# Reading a Nanobody Interface on a Mixed Strand Surface

## The site and the starting design

A protein surface that is part greasy and part polar sets a binder two problems at once. Its hydrophobic patches need to be covered by side chains of the right shape, and its polar groups need partners to replace the water they lose. The target here, a DNA-binding protein from a bacterium of the candidate phyla, poses both. On its strands, I76, V78 and V110 form a hydrophobic patch, while S56, S57 and Q67 offer hydrogen-bonding groups. Beside them, a loop running from A84 to E87 adds exposed backbone and charge.

The target sequence, which may be one domain of the protein: MKPPRHAVRSLAPRILVAAALMVLSGCQGATPIKTLLDNPGQFDGKTVRIAGNVTSSVGVFGTGAYQVDDGTGTLIVVSKEGGAPREGAQVAVKGVFRAAFTFKTETAAVLLESERTTR

The binder is a nanobody, a single antibody domain that makes contact mostly through three loops, CDR1, CDR2 and CDR3. Its residues are numbered sequentially along the chain shown, not by an antibody scheme.

The starting nanobody, which is the first parent sequence: QVQLQESGGGLVQAGGSLRLSCKASGITLSRYNTTWYRQAPGKERELVALIWSNGNTFTVDSVKGRFTISRDNVQNTVYLEMNNLKPEDTAVYYCNAQRRRTDENYWGQGTQVTVSS

Predicted complex (target, then binder):
């Protein structure tokens, strides 16, 4: 009736790896947006956290895009399911960083939101 | 009275180009965040590109390098230049203008884009 002992061990490596990655990435706090923008190749495809003020937003049919300013830079965040917070909101956002292709007036990098907390 | 009027859609062969226009009356688009999005049959609507009031732009990965959003403040029109079109770009394309500070949200009627193989 007891749970398998070795199944607990296999979960531990996953949890430890996730915790270690979050500790290495500074998961207790946000990564400065400037750090992401200065190192786009390093962070492309990586899950990161940012926090800051929403300076612009659009939201349509549960999707949205918004711009976060953390005092070091600005980054566009795309939300597929949670809409967009109102301008002026303070947010903490977890998501996948994507370095962008720039052509003429196209924007640079974007964060693909997976989680958001609004204060 | 606010109106957004899309135009420029139509039938085009794969690899071709179209330019969509969203002409506004009753508002000045440079004071709004303007978005193109699309909806294919049987699919959820999706954001394609946006231009912020300050002129910065964003384009989603699936059309990056092929689509370009721009704004002409004199003609009060936002454009979507679509190059190297593919059948999966077939959809109704909608223009949206928002100003979240004032809870303003305006829609166009949509323009059909059909890309044949």
């Amino acid at each position: 009736m007891k749970p398998p002992r070795h199944a607990v061990r296999s979960l531990a490596p996953r949890i430890l790896v996730a915790a270690a990655l979050m500790v290495l990435s500074g998961c207790q706090g946000a990564t400065p947006i400037k750090t992401l923008l200065d190192n786009p190749g390093q962070f492309d495809g990586k899950t990161v956290r940012i926090a800051g003020n929403v300076t612009s937003s659009v939201g349509v049919f549960g999707t949205g895009a918004y711009q976060v300013d953390d005092g070091t830079g600005t980054l566009i965040v795309v939300s597929k399911e949670g809409g967009a917070p109102r301008e002026g909101a303070q947010v903490a956002v977890k998501g996948v960083f994507r370095a962008a292709f720039t052509f003429k007036t196209e924007t640079a990098a974007v964060l693909l939101e997976s989680e958001r907390t609004t204060r | 009275q606010v109106q957004l009027q899309e135009s420029g859609g139509g039938l085009v062969q794969a690899g071709g180009s179209l330019r969509l226009s969203c002409k506004a009356s009753g508002i000045t688009l440079s004071r709004y965040n303007t978005t193109w999005y699309r909806q294919a049959p049987g699919k959820e609507r999706e954001l394609v590109a946006l231009i912020w009031s300050n002129g910065n732009t964003f384009t989603v990965d699936s059309v990056k390098g092929r689509f370009t959003i721009s704004r002409d403040n004199v003609q009060n029109t936002v454009y979507l230049e679509m190059n190297n079109l593919k059948p999966e770009d077939t959809a109704v394309y909608y223009c949206n203008a928002q100003r979240r500070r004032t809870d303003e949200n305006y829609w166009g009627q949509g323009t059909q884009v059909t890309v044949s193989s």

In the starting model, the nanobody's CDR2 lies over the strands, with W52 near Q67 and F58 on the hydrophobic patch. CDR3 reaches V58, G59 and the A84–E87 loop. Framework residues R45 and W107 rest against the target's F61, and D61 forms a salt bridge with the target's R98.

The structures and the binding outcomes in these notes are all calculated; none has been measured at the bench. Each step below is compared with the parent sequence, meaning the best design so far.

## CDR3 and CDR2 along the S56–G59 strand

Step 1 is the substitution R100L in CDR3. The variant is predicted to bind more weakly, so the parent sequence stays as it was. In the parent, the R100 side chain hydrogen-bonds to the backbone of the target's A84, and its own backbone bonds to R86. The model does not settle on a position for L100. A likely reason is that leucine has no polar group to offer the exposed backbone of this loop.

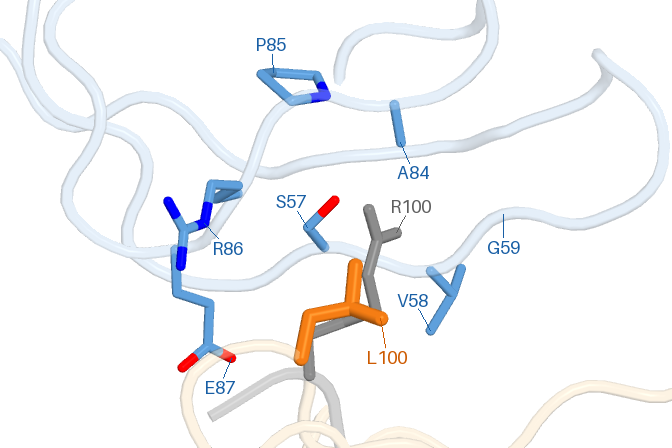
Close-up of R100L, with the old side chain in gray, the new one in orange and target residues including S57, A84, R86 and E87 in blue. These views use one predicted model apiece and draw its polar contacts as dashes; the text follows the consensus of the predictions, so the two can differ.

Step 2 is W52F, in the middle of CDR2. This variant is predicted to bind more tightly and becomes the new parent sequence. W52 lies against the target's S56, S57, A65, Y66 and I76 and hydrogen-bonds to Q67. F52 keeps most of that surface but loses the hydrogen bond and the contact with S57. Nearby, the binder's N54 and N56 now both hydrogen-bond to Q67, and R100 reaches S57, while R100 and D103 lose their links to R86. Perhaps the smaller aromatic ring still covers the strands while its neighbors satisfy Q67.

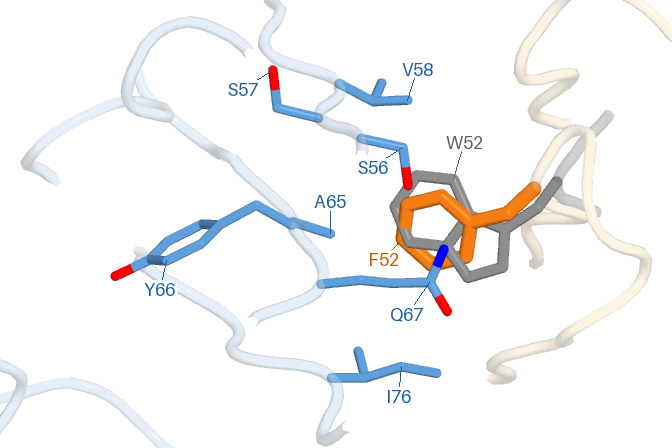
Close-up of W52F beside the target's S56, A65, Y66, Q67 and I76.

Step 3 is Q98L in CDR3. It is predicted to bind much more weakly, and the parent is kept. The Q98 side chain sits against V58 and hydrogen-bonds to the backbone of the target's G59. L98 has no well-defined place in the model. The probable cost is the hydrogen bond, which a leucine side chain cannot make.

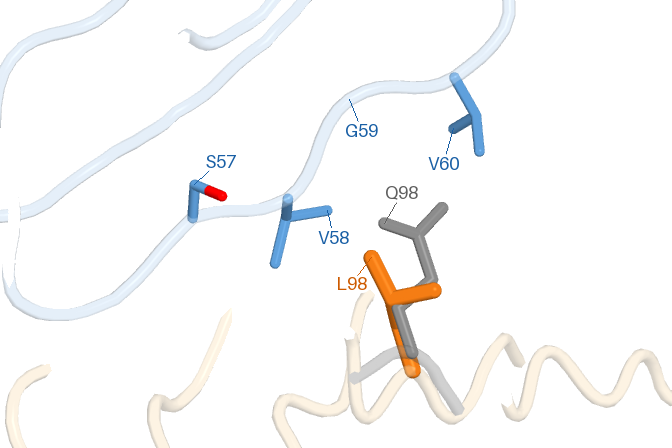
Close-up of Q98L beside the target's S57, V58, G59 and V60.

## CDR2 and CDR1 over the strand face

Step 4 is F58I, toward the end of CDR2. The result is predicted to bind more weakly, leaving the parent sequence unchanged. F58 rests on the target's V78 and V110, whereas I58 meets only I76. The binder's L50 gains contact with V58, but this does not rescue the prediction. Isoleucine is hydrophobic too, so the loss may reflect its smaller, non-aromatic shape.

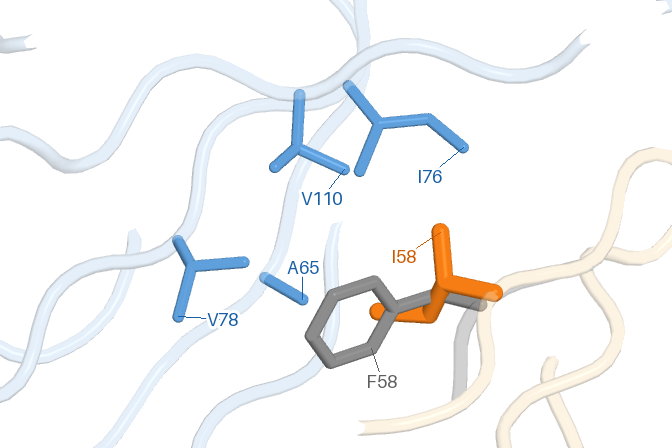
Close-up of F58I beside the target's A65, I76, V78 and V110.

Step 5 is N54D in CDR2. The new sequence is predicted to bind more tightly, and it is carried forward as the parent. The substitution replaces a neutral side chain with a negatively charged one of nearly the same size. Both N54 and D54 hydrogen-bond to the target's Q67, so the listed contacts do not explain the gain.

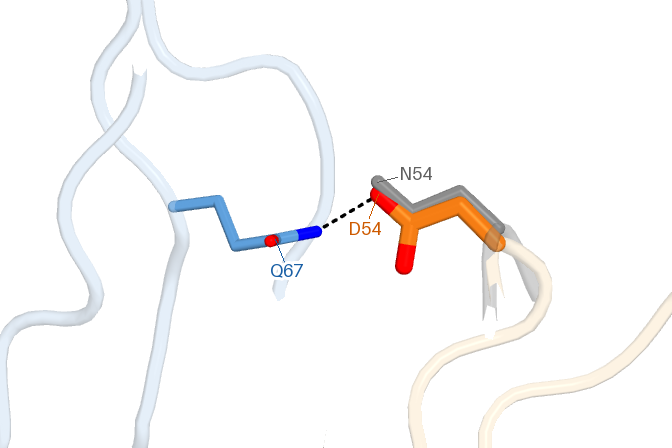
Close-up of N54D beside the target's Q67.

Step 6 returns to position 58 with F58L. It too is predicted to bind more weakly, and the parent sequence remains in place. In this parent, F58 covers I76, V78 and V110 on the target; L58 covers I76 and V78 but no longer touches V110. As with isoleucine, a plausible reading is that a smaller side chain without a ring fills this patch less completely.

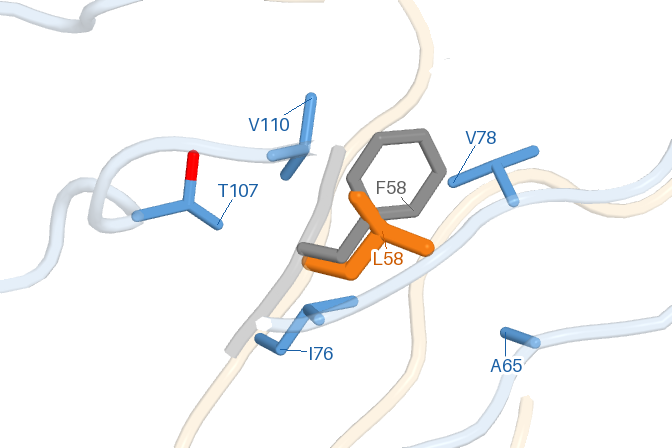
Close-up of F58L beside the target's I76, V78, T107 and V110.

Step 7 is T35F, in CDR1. The variant is predicted to bind much more weakly and is not carried forward. T35 is a small side chain that only grazes the target's V58. F35 is far larger, and the model cannot place it reliably. The space around T35 may simply be too small for a phenylalanine.

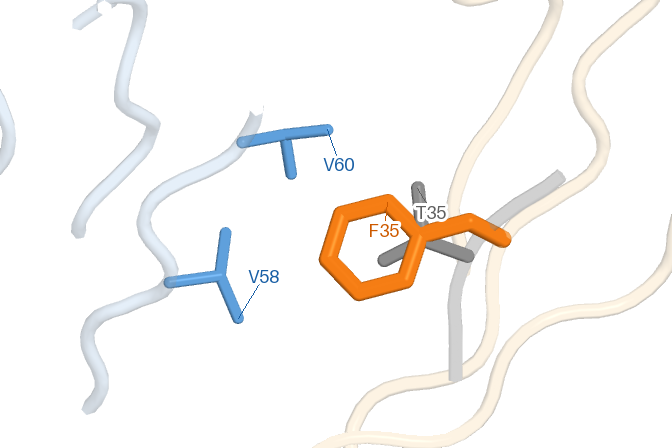
Close-up of T35F beside the target's V58 and V60.

Step 8 makes two substitutions in CDR2, N56L and F58Y. Together they are predicted to bind more tightly, giving a new parent sequence. N56 gives up its hydrogen bond to Q67, and L56 just brushes Q67 and I76. Y58 keeps all three of F58's contacts, with I76, V78 and V110. In CDR1, N33 trades its packing against V58 for a hydrogen bond to S56. Tyrosine preserves the aromatic ring, which fits the earlier results at position 58, but the pair was tested together, so the gain cannot be assigned to either change.

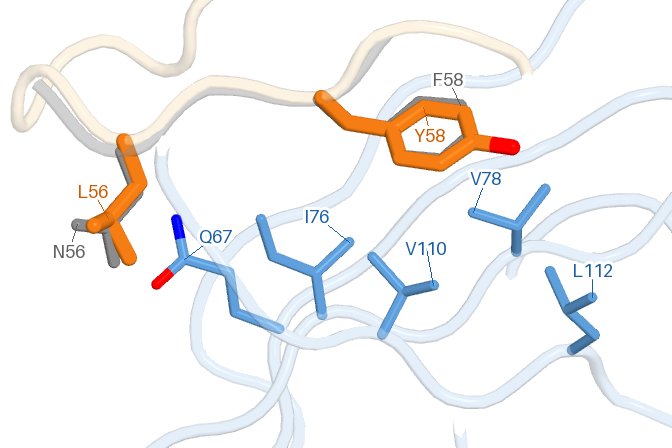
Close-up of F58Y and N56L beside the target's Q67, I76, V78, V110 and L112.

## R100 between S57 and the A84–E87 loop

Step 9 is R100T. Its predicted binding is about the same as the parent's, so the parent sequence does not change. R100 now hydrogen-bonds to S57 and to the backbone of A84 while lying against S57 and V58. T100 loses the reach to A84, yet its side chain hydrogen-bonds to S57, both to the side chain and to the backbone. Keeping a polar group at this position may be what offsets the lost length.

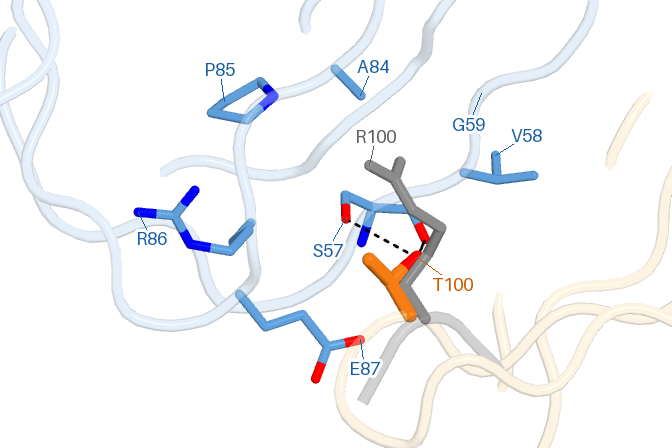
Close-up of R100T beside the target's S57, V58, A84, R86 and E87.

Step 10 combines Y58L in CDR2 with R100I in CDR3. The double variant is predicted to bind much more weakly, and the parent is retained. L58 still meets V78 and V110 but leaves I76. I100 touches S57, V58 and R86 without making any of R100's hydrogen bonds. Both positions lose something, an aromatic ring at one and a polar group at the other, and this step cannot say which loss matters more.

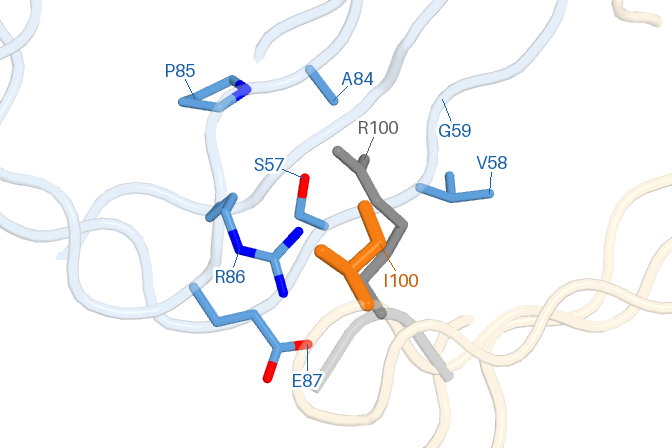
Close-up of R100I beside the target's S57, V58, A84, R86 and E87.

## L50 and Q98 around V58

Step 11 is L50M, at the start of CDR2. It is predicted to bind more weakly, and the parent stays. L50 makes only slight contact with the target's V58 and A65, while M50 lies firmly against both. The added contact does not account for the loss; methionine's longer, more flexible chain may suit this spot less well.

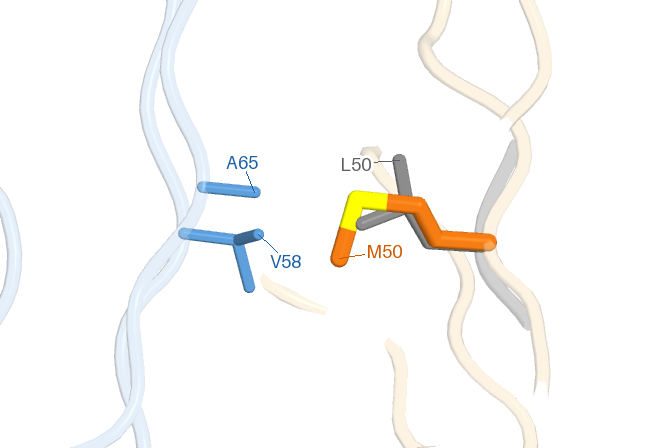
Close-up of L50M beside the target's V58 and A65.

Step 12 is Q98K. No clear change in binding is predicted, so the parent sequence stands. Q98's contact with V58 and its hydrogen bond to the G59 backbone disappear, and K98 instead forms a salt bridge with the target's E87. The neighbors shift as well: N33 moves from the S57 backbone to V58, and R100 exchanges V58 and the A84 backbone for S56 and the T55 backbone. The new charge pairing may roughly pay for what is lost.

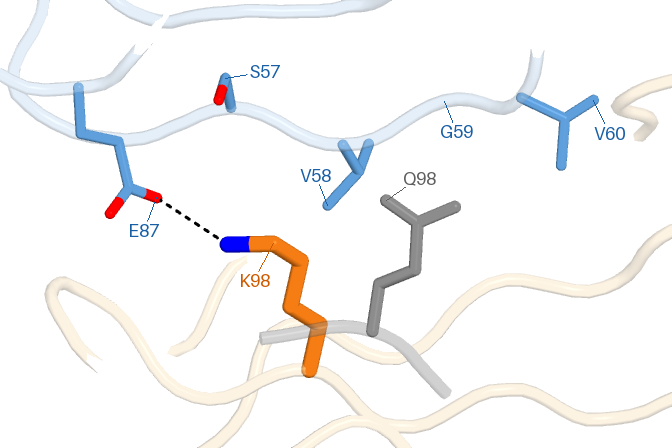
Close-up of Q98K beside the target's S57, V58, G59, V60 and E87.

Step 13 is Q98R. This one is predicted to bind more weakly, and it is set aside. R98 carries the same positive charge as lysine, but it barely meets S57 and forms no salt bridge in the model. N33 gains V58 and the backbone of R101 bonds to E87, while R100 loses both V58 and the A84 backbone. The difference from lysine may lie in that missing charge partner.

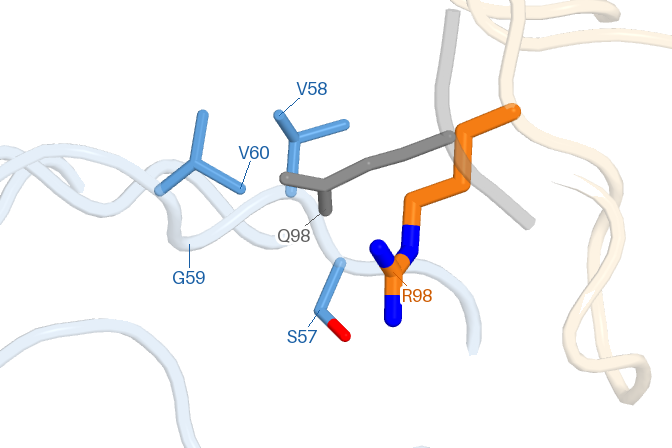
Close-up of Q98R beside the target's S57, V58, G59 and V60.

Step 14 is L50Y. The substitution is predicted to bind much more weakly, so the parent is unchanged. The leucine's light contacts with V58 and A65 give way to a tyrosine whose position the model leaves uncertain. Its bulk is the likeliest problem, since this part of CDR2 sits close to the strands.

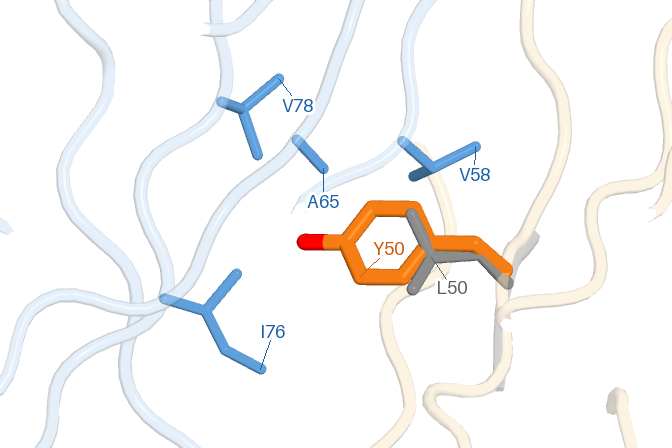
Close-up of L50Y beside the target's V58, A65, I76 and V78.

## The center of CDR2 and its neighbors

Step 15 is F52L. It is predicted to bind much more weakly, and the parent sequence is kept. F52 spreads over S56, A65, Y66, Q67 and I76 on the target, but L52 has no dependable placement. Leucine is hydrophobic, so greasiness alone seems not to be enough here; the flat aromatic ring is probably what suits this stretch.

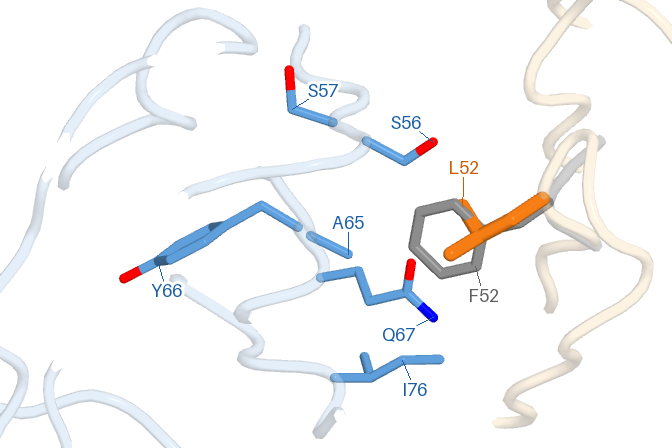
Close-up of F52L beside the target's S56, A65, Y66, Q67 and I76.

Step 16 is Y58A. Predicted binding is much weaker, and the parent remains. Y58 covers I76, V78 and V110, whereas A58 reaches I76 alone. Y37 gains a hydrogen bond to the backbone of V60 and L47 touches G64, but R100 drops its contact with V58. Alanine is probably too small to cover the hydrophobic patch.

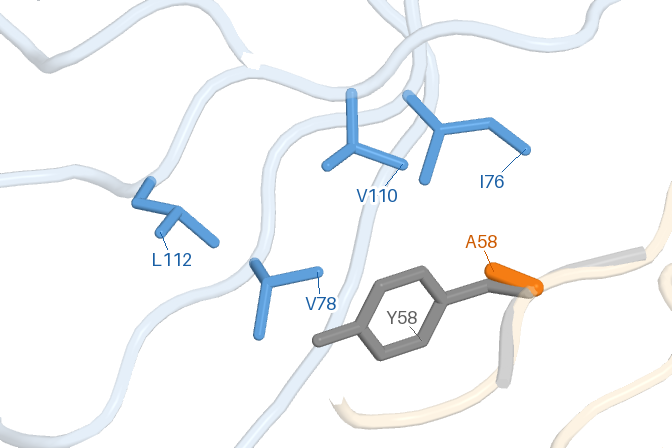
Close-up of Y58A beside the target's I76, V78, V110 and L112.

Step 17 is N105H in CDR3. The prediction is essentially level with the parent, which is kept. N105 has no steady contact with the target, and H105 adds only a faint one with V60. R100 loses V58 and the A84 backbone, with no clear penalty in the prediction. A position this far from firm contact may have little influence.

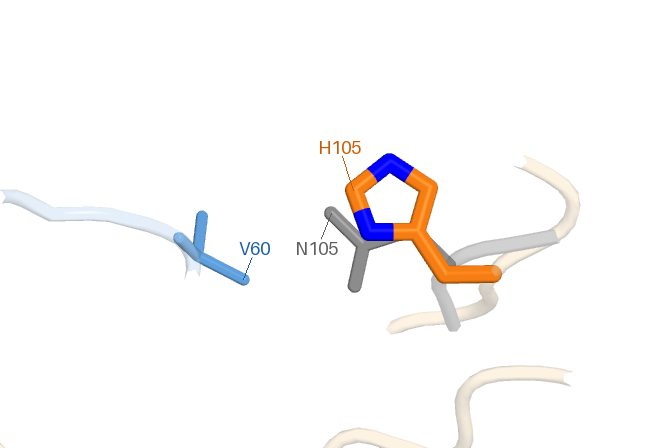
Close-up of N105H beside the target's V60.

Step 18 is L50F. The variant is predicted to bind much more weakly, and the parent sequence holds. F50 makes more contact than L50 did, lying against V58, A65 and I76, while N33 gains V58 and F52 gains S57. More contact does not mean a better prediction here. As with tyrosine, an aromatic ring may be too bulky for this position.

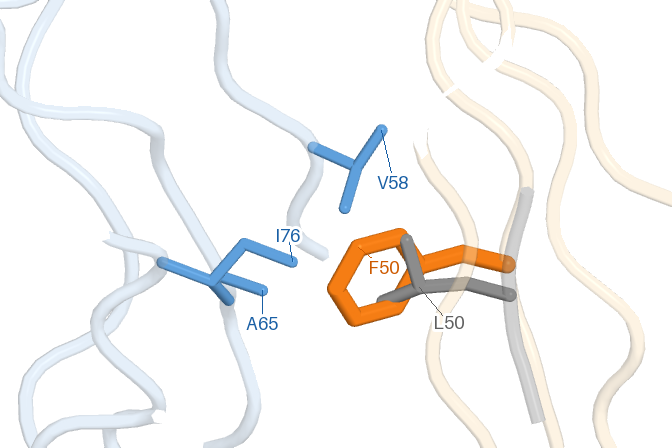
Close-up of L50F beside the target's V58, A65 and I76.

Step 19 pairs F52Y with L56K, both in CDR2. The double variant is predicted to bind much more weakly, so the parent is not replaced. Neither Y52 nor K56 has a trustworthy position in the model, and F52's broad contacts can no longer be counted on. Tyrosine adds a polar hydroxyl and lysine a charge near a partly hydrophobic surface, but the two effects cannot be separated.

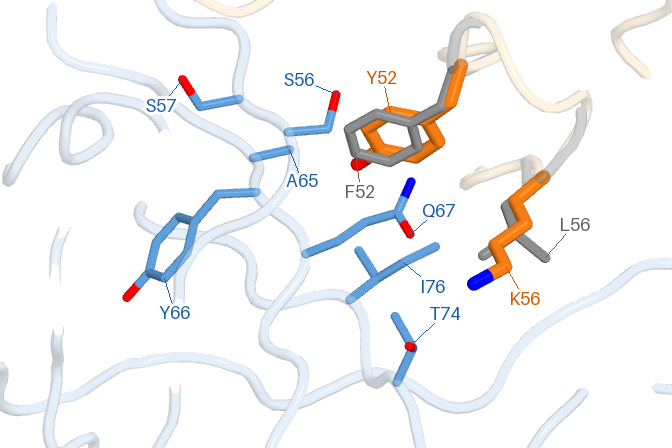
Close-up of F52Y and L56K, laid onto the earlier design's pose, beside the target's S56, A65, Y66, Q67, T74 and I76.

## The complete interface

The best design is the parent sequence set at step 8, carrying W52F, N54D, N56L and F58Y. It is predicted to bind much more tightly than the starting nanobody, and its modelled interface is held with moderate confidence.

The final nanobody sequence: QVQLQESGGGLVQAGGSLRLSCKASGITLSRYNTTWYRQAPGKERELVALIFSDGLTYTVDSVKGRFTISRDNVQNTVYLEMNNLKPEDTAVYYCNAQRRRTDENYWGQGTQVTVSS

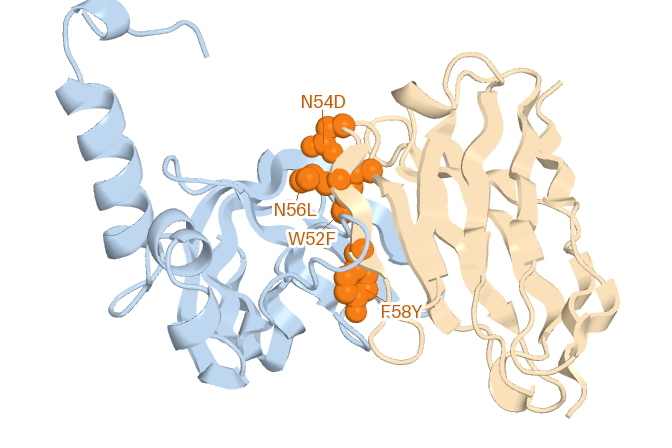
The whole final complex, with the target in pale blue, the binder in pale orange and the side chains that differ from the start as orange spheres.

## What this target wants from a binder

The predictions favor a CDR2 that covers the strands with two aromatic side chains. At position 52, phenylalanine is favored over tryptophan, and leucine does badly; tyrosine was seen only alongside L56K, so its own effect is open. At position 58, an aromatic ring over I76, V78 and V110 is favored. Isoleucine, leucine and alanine all lose ground there, while tyrosine's advantage over phenylalanine is unproven because it arrived with N56L.

Between these rings, D54 is favored as the partner for the target's Q67. L56 belongs to the best design, but its separate value is unknown.

Small or compact side chains are favored where the binder runs close to V58. T35 should not become phenylalanine, and L50 is preferred to methionine, tyrosine and phenylalanine, even when the replacement makes more contact.

In CDR3, polar side chains are favored. Q98 serves well beside V58 and G59; lysine is predicted to match it, arginine is weaker and leucine much weaker. At position 100, arginine and threonine are predicted to do about equally well, and leucine is worse. Isoleucine appears only in a poor double variant.

The framework contacts, including R45 and W107 on F61 and the D61 salt bridge with R98, persist in the final model but were never varied, so their importance remains an assumption. The broader lesson is to match shape and polarity position by position, because simply adding contacts is not what these predictions reward.